# A nanobody against a GCN5-related N-acetyltransferase

The target is a GCN5-related N-acetyltransferase from Paracoccaceae.

Target sequence: MSLLDDPREDHLRQSWRDLVERRMPRFAVKRAWPVADANDLARILLDVAAQRPWANETRRPAGIDAPNAVLEDAIALGEAVLEGSADFVALNRVSLQMRGKLRQSA

Starting nanobody, numbered sequentially along the chain: EVQLVESGGGLVQPGGSLTLSCAASGSTSSIKFMAWYRQAPGKKRELVAGILSRGFTIYMDSVKGRFTISRDNAKNSVYLQMNSLRAEDTAVYYCAATARDGDDYKTYWGQGTLVTVSS

A model of the two together, with the target as the first chain:
């Protein structure tokens, strides 16, 4: 048997998974956000953090294979949302606009 | 630890402009997100505009096109240019910084600067 290998993800990816799969969905239900699914939450945060539409991935949650710098920014945004210091609806609108899915008046 | 100092608030007529400034000091290399918030009397504090350390900006809908957030990383400062001010923009404006502290994130707040829009 090889070295005592820890099959768990590194701490950054563990924090990301916990944030988008557990902590934010609970908050989303209480606040009646437009989305509550972990992949939708992850994609919104990643779009904003990467400043571009985040590509679909086969591994869950989205972003698990992201560069560390992108993931750190995405986590910081999610944490700010949970603290009430960032507006998730505003983040969602940015994501939709990047993807051409936002209808705008005027 | 991060300390934030706001300035630039004041009294202005509707349609006027103000620029708010926020200088950060202390452990500023850990800051990932800086933002301006506001709180009007009897209302909850709300995000007005935010900027990521890499420069991407977000705005609440009601200020888009009127307010511009910007940063100067050399001075660890963020600015909020507020144009076309309206009575509903009257509030105490707070600067906030969200910084990574080990495995956790902490948000630090300034003392606030009052903006009054009145004829």

Every structure and every shift in binding described here is a computational prediction, and none has been confirmed by measurement.

## The CDRs along the target's Glu72–Glu83 helix

The first mutant is Phe33Leu, in CDR1, where the phenylalanine rests on target Leu77. What Phe33Leu does to predicted binding is strengthen it, so this becomes the incumbent, the design that further changes build on. The leucine touches target Ala76 as well as Leu77. In the binder's framework, Tyr37 moves its hydrogen bond from the backbone of target Ser85 to that of Ala80, Lys44 meets target Ser85, and Arg45 bonds to the backbone of target Glu83. A smaller hydrophobe may let the whole face settle against the helix.

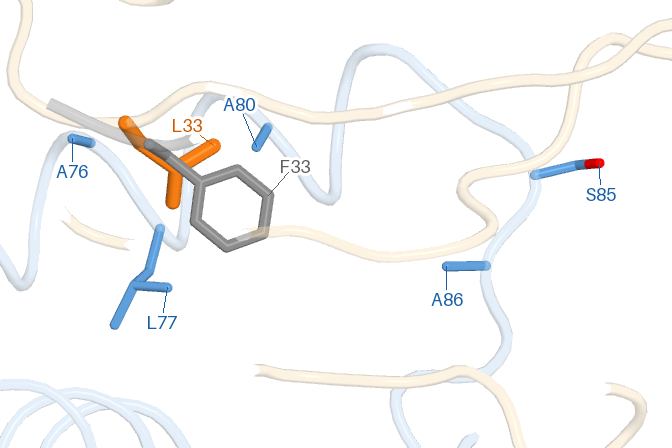
Phe33Leu, with the old side chain in gray, the new one in orange, and target Ala76, Leu77, Ala80 and Ser85 in blue. Dashes in these pictures mark polar contacts in a single prediction; some don't hold up in repeat predictions, and the text doesn't count them.

Next come Leu52Phe in CDR2 and Tyr105Asp in CDR3. Leu52 lies against target Asp73 and Leu77, while Tyr105 covers target Ile75, Ala76 and Glu79 and hydrogen-bonds to the Glu72 backbone. After these changes, the binder is predicted to bind far more loosely. It has no reliable placement on the target. I suspect the aspartate, which puts negative charge near glutamates, but this mutant cannot separate the changes.

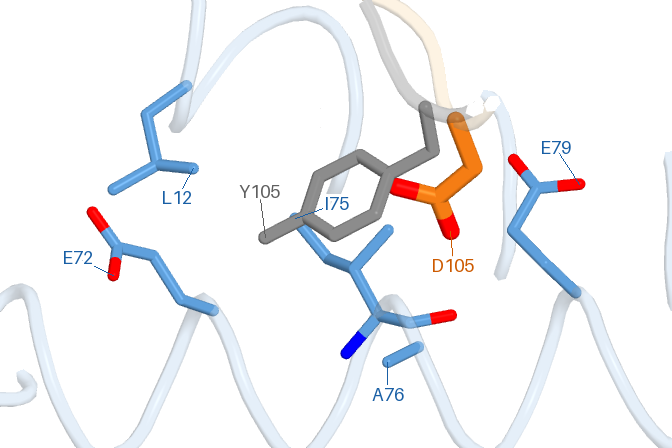
Tyr105Asp laid onto the incumbent's pose, beside target Glu72, Ile75, Ala76 and Glu79.

Lys32Arg alters a CDR1 residue that forms a salt bridge with target Glu72. So here's the deal with this mutant: it is predicted to bind better, and it becomes the incumbent. The arginine bridges to target Glu72 and Asp73, leans on Glu72 and Ala76, and hydrogen-bonds to the Ala69 backbone. Its broad guanidinium group plausibly suits neighboring acids, at least in this background.

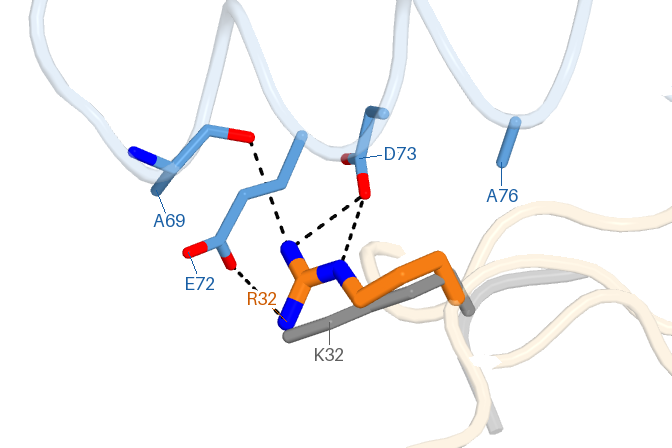
Lys32Arg with target Ala69, Glu72, Asp73 and Ala76.

Arg54Asn, in CDR2, is paired with Tyr105Asp. Arg54 makes a salt bridge to target Asp73, and Tyr105 lies across target Glu72, Ile75, Ala76 and Glu79. The pair greatly weakens predicted binding, and no dependable complex emerges. Removing a positive charge while adding a negative one probably sits badly with this acidic helix, though neither change is tested alone.

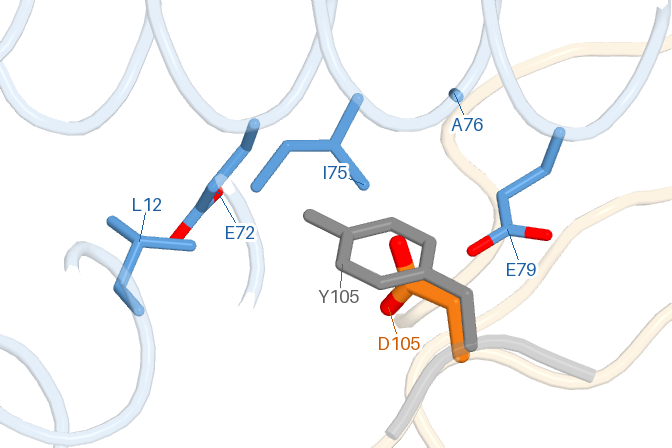
Tyr105Asp from this double mutant, laid onto the incumbent's pose near target Glu72, Ile75, Ala76 and Glu79.

## The nonpolar patches and their charged borders

Phe56Arg replaces a CDR2 ring nestled among target Val48, Gln51, Val94 and Met98. What it does to computed binding is weaken it severely. The arginine keeps only Gln51, while binder Leu33 loses target Ala80 and binder Trp109 loses target Glu83. A charged group is presumably a poor cover for this largely greasy patch.

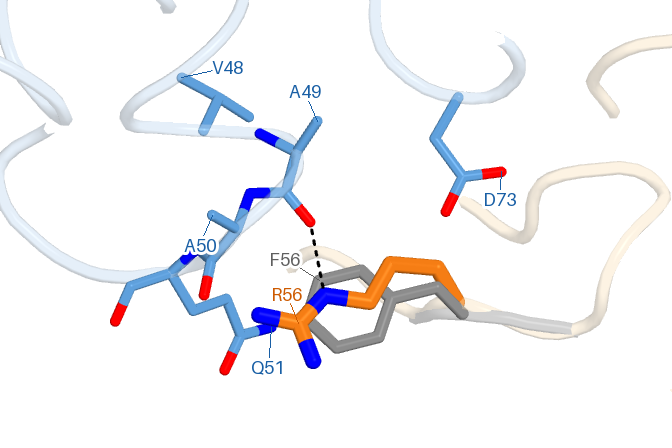
Phe56Arg, with the earlier binder laid onto the new pose, near target Val48, Ala49, Gln51 and Asp73.

Tyr105Phe removes just the hydroxyl from the CDR3 tyrosine, which bonds to the backbone of target Glu72 and touches Glu72, Ile75, Ala76 and Glu79. After Tyr105Phe, the binder is expected to bind tighter, and the change is carried forward. The ring now contacts target Leu12, Glu72 and Ile75. The hydrogen bond seems dispensable, perhaps because nonpolar contact with Leu12 makes up for it.

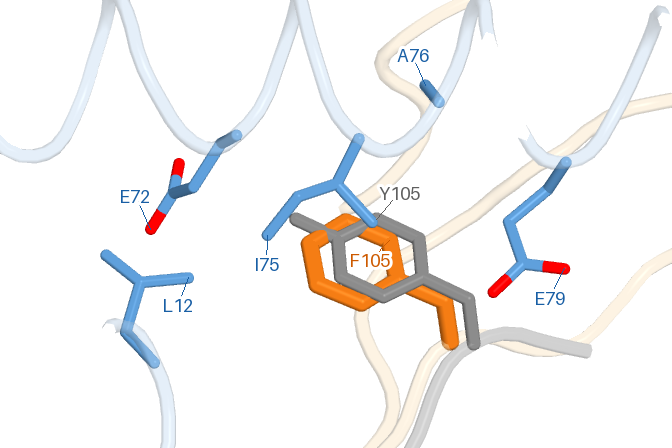
Tyr105Phe with target Leu12, Glu72, Ile75, Ala76 and Glu79.

Leu33Glu puts an acid where the CDR1 leucine sits on target Ala76, Leu77 and Ala80. Here the prediction is a mutant that binds far worse. It finds no convincing docked position, probably because a carboxylate would have to shed its water against side chains that offer no polar partner.

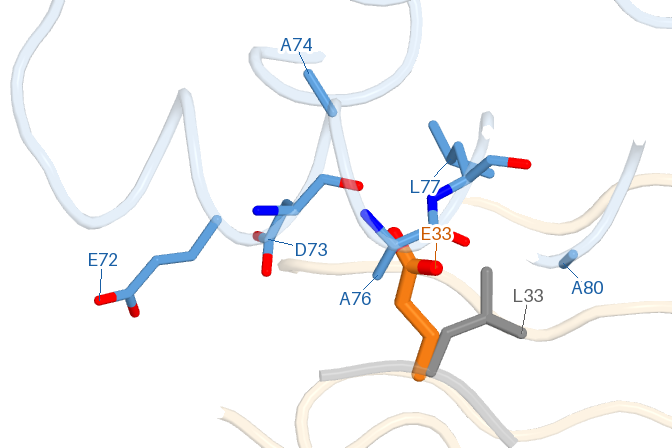
Leu33Glu laid onto the incumbent's pose, with target Asp73, Ala76, Leu77 and Ala80.

Arg100Met changes a CDR3 residue that touches target Leu12 and forms a salt bridge with Glu72. It has essentially no effect on predicted binding, so the incumbent stays. Methionine keeps only a contact with Glu72, and binder Asp103 loses its hydrogen bond to target His11. The charge at position 100 apparently contributes little.

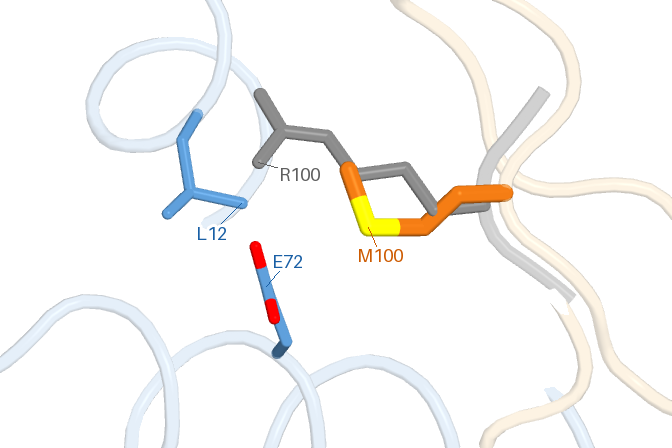
Arg100Met with target Leu12 and Glu72.

Arg54Tyr and Phe56Trp come together in CDR2. In this incumbent, Arg54 hydrogen-bonds to the backbone of target Ala49, and Phe56 still lies among target Val48, Gln51, Val94 and Met98. What the pair does to modelled binding is weaken it greatly. The tyrosine rests on target Asp73 without the Ala49 bond, and the tryptophan keeps the patch except for Gln51. Binder Tyr37, Lys44 and Arg45 lose contacts with the target's Gly84–Ser85 loop, so the bulkier rings may be tilting the nanobody.

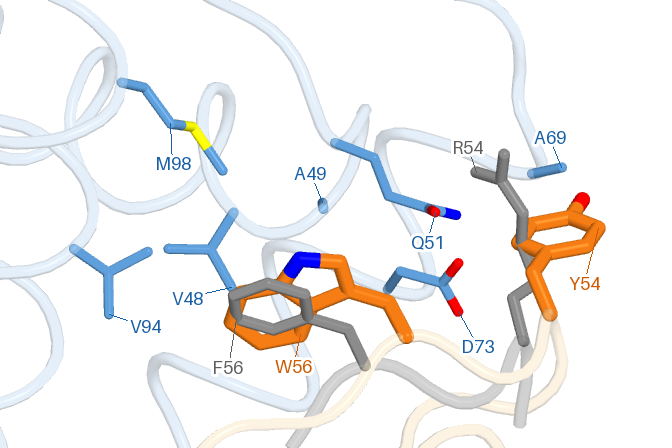
Arg54Tyr and Phe56Trp with target Val48, Ala49, Gln51, Asp73, Val94 and Met98.

## The base of CDR3 and the CDR2 loop

Thr107Lys lengthens a CDR3 side chain that rests against target Glu83. After this change, the binder is predicted to bind much more loosely. That is despite new salt bridges to target Glu79 and Glu83 and a hydrogen bond to the Glu79 backbone. Binder Arg45 loses its hydrogen bonds to target Glu83 and Ser85, and binder Tyr37 leaves target Gly84. The lysine seems to gain its partners at the expense of the framework's fit.

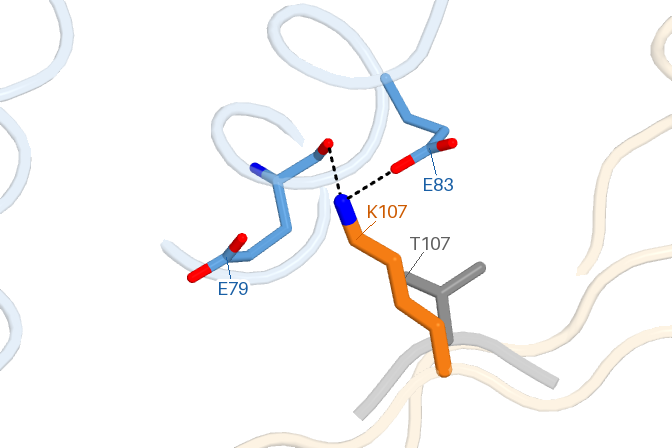
Thr107Lys with target Glu79 and Glu83.

Thr98Trp, at the other end of CDR3, replaces a small residue touching target Ala76 and Glu79. The computed verdict on this mutant is that it binds far worse. Tryptophan keeps those neighbors and adds Ala80, so the contacts do not explain the drop. Crowding against the helix is one possibility.

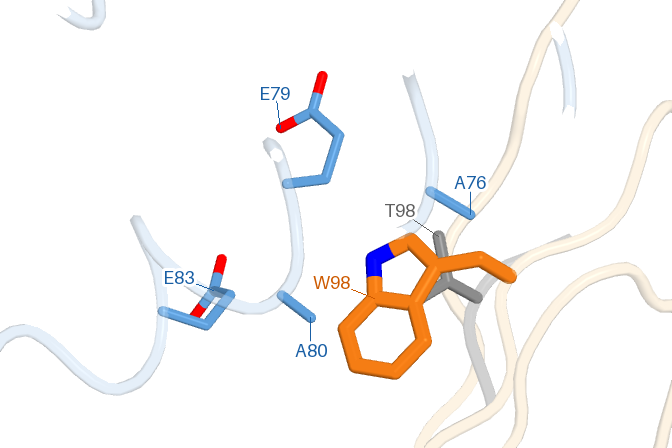
Thr98Trp with target Ala76, Glu79, Ala80 and Glu83.

Arg54Phe swaps out only the CDR2 arginine that bonds to the backbone of target Ala49. It sharply weakens predicted binding and leaves the binder's placement uncertain. Every mutant lacking Arg54 has fared badly, and this one isolates the position. A long, positive hydrogen-bond donor probably suits the space between target Ala49 and Asp73.

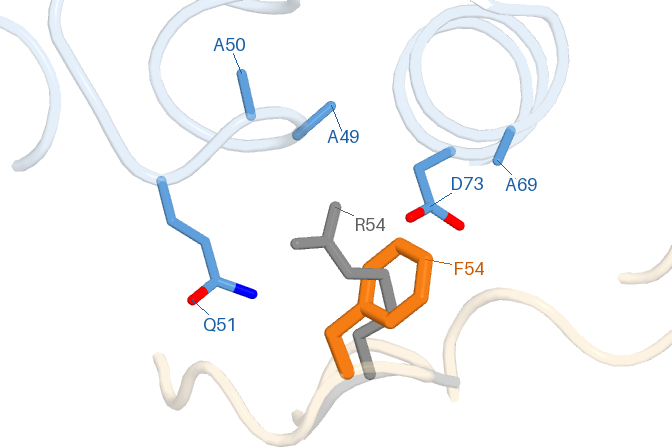
Arg54Phe with target Ala49, Ala50, Gln51 and Asp73.

Leu52Ser is combined with Thr107Lys, at residues that touch target Asp73 and Glu83, respectively. After both changes, the binder is expected to bind far more loosely. There is no trustworthy structure to inspect. Thr107Lys was already damaging alone, so I cannot say what the serine contributes.

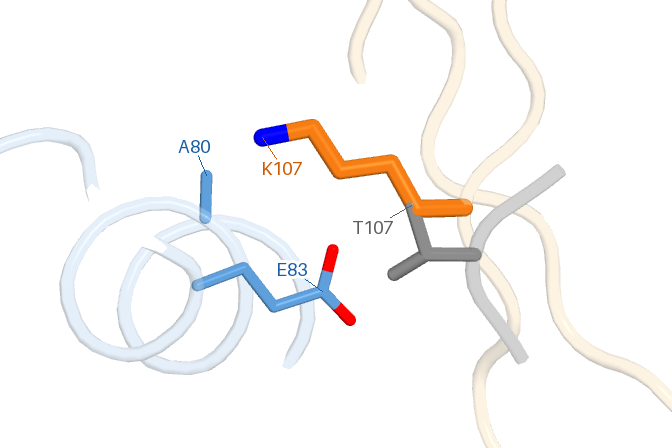
Thr107Lys from the double mutant, with target Ala80 and Glu83.

## Around target His11, Leu12 and the helix's acids

Asp103Thr changes the CDR3 residue that lies against target His11 and hydrogen-bonds to it. The upshot for this mutant is about the same predicted binding, and it is not kept. Threonine retains the contact without the hydrogen bond, which suggests that the bond is worth little.

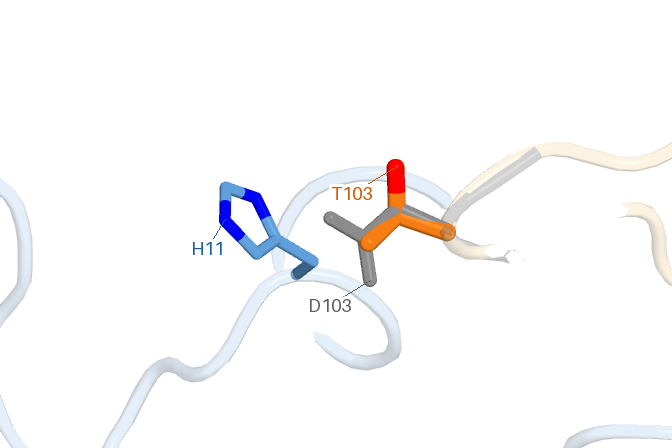
Asp103Thr with target His11.

Thr107Ile puts a nonpolar side chain in place of the threonine beside target Glu83. It has no appreciable effect on computed binding, and the incumbent stands. Isoleucine still touches Glu83, although binder Arg45 loses its bond to that residue's backbone. A compact, branched shape appears acceptable here with or without a hydroxyl, unlike the long, charged lysine.

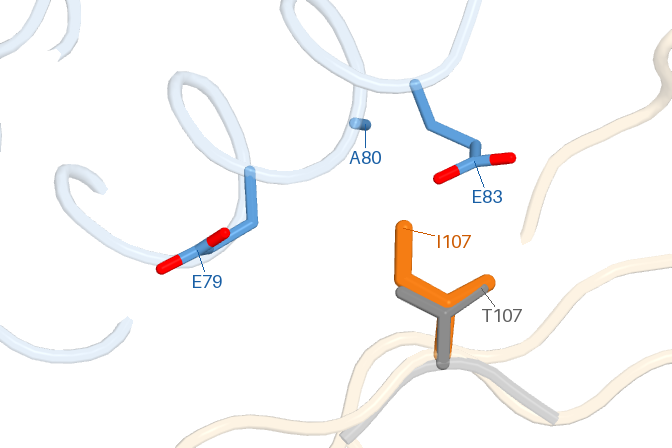
Thr107Ile with target Glu79, Ala80 and Glu83.

Arg32Lys restores the original CDR1 residue where arginine bridges to target Glu72 and Asp73 and touches Ala76. What it does to predicted binding is leave it about as is, so Arg32 stays. Lysine holds on to Glu72 alone, salt bridge included. Arginine's earlier advantage may depend on the surrounding sequence, and a positive charge near Glu72 may be enough here.

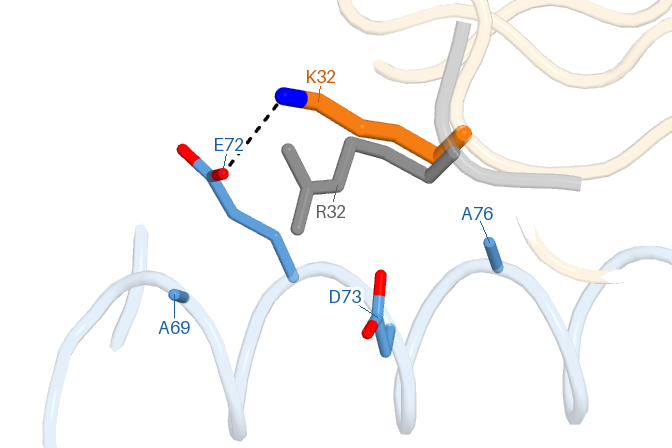
Arg32Lys with target Ala69, Glu72, Asp73 and Ala76.

Leu52Phe and Arg100Tyr bring rings into CDR2 and CDR3. Leu52 touches target Asp73, while Arg100 contacts target Leu12 and pairs with Glu72. After these changes, the binder is predicted to bind tighter, and it becomes the incumbent. Phe52 spans target Asp73 and Leu77, and Tyr100 covers target Leu12 and Glu72. Binder Phe56, Met60 and Asp61 gain target Ala49, Leu91 and Ala90, respectively, while binder Leu33 and Asp103 give up packing against target Leu77 and His11. Broader nonpolar contact may be the reason, though neither change can take the credit alone. Since Phe52 is accommodated here, Tyr105Asp looks the likelier culprit in their earlier pairing.

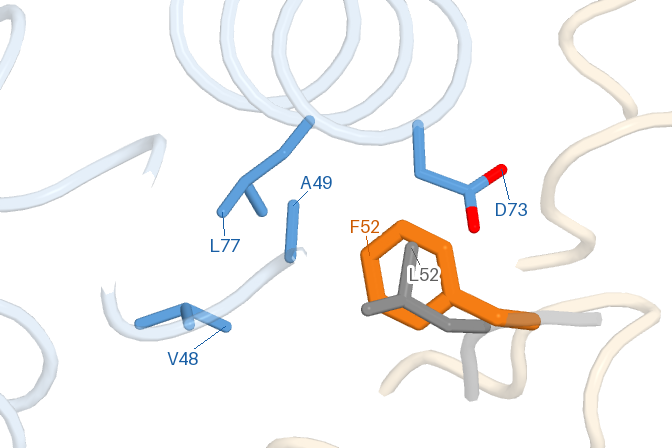
Leu52Phe with target Val48, Ala49, Asp73 and Leu77.

Phe105Tyr returns the hydroxyl to a CDR3 ring now touching target Leu12, Glu72, Ile75 and Ala76. This mutant comes out with about the same predicted binding, so Phe105 stays. Tyrosine regains the Glu72 backbone bond and the Glu79 contact but leaves Leu12, and binder Tyr37 no longer rests on target Ala80. The trade seems even in this background, suggesting that the ring matters more than the hydroxyl.

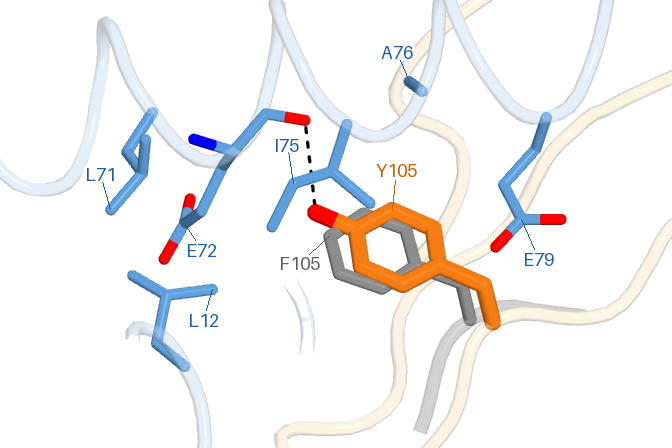
Phe105Tyr with target Leu12, Glu72, Ile75, Ala76 and Glu79.

## The interface as a whole

The best design carries Lys32Arg, Phe33Leu, Leu52Phe, Arg100Tyr and Tyr105Phe. It is predicted to bind far better than the starting nanobody, and its interface is modelled with confidence.

Final sequence: EVQLVESGGGLVQPGGSLTLSCAASGSTSSIRLMAWYRQAPGKKRELVAGIFSRGFTIYMDSVKGRFTISRDNAKNSVYLQMNSLRAEDTAVYYCAATAYDGDDFKTYWGQGTLVTVSS

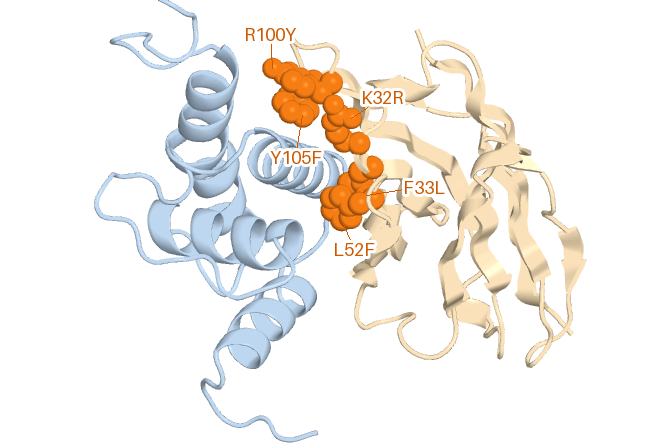
The final complex, with the target in pale blue, the binder in pale orange, and the side chains that differ from the start as orange spheres.

The predictions favor a binder that covers the target's nonpolar surface and sets positive charges beside its Glu72 and Asp73. That means leucine at binder position 33 over target Ala76, phenylalanine at 56 against target Val48, and an aromatic ring at 105 on target Ile75. Rings at 52 and 100 are favored as a pair. Position 54 calls for arginine, and position 32 suits a positive residue, with arginine at least as good as lysine. Compact residues are preferred at 98 and 107, and framework Tyr37, Lys44 and Arg45 are best left seated on the target's Ala80–Ser85 stretch.

The predictions disfavor an acid at 33 and probably at 105, arginine at 56, phenylalanine at 54, tryptophan at 98, and lysine at 107, even though that lysine makes new salt bridges.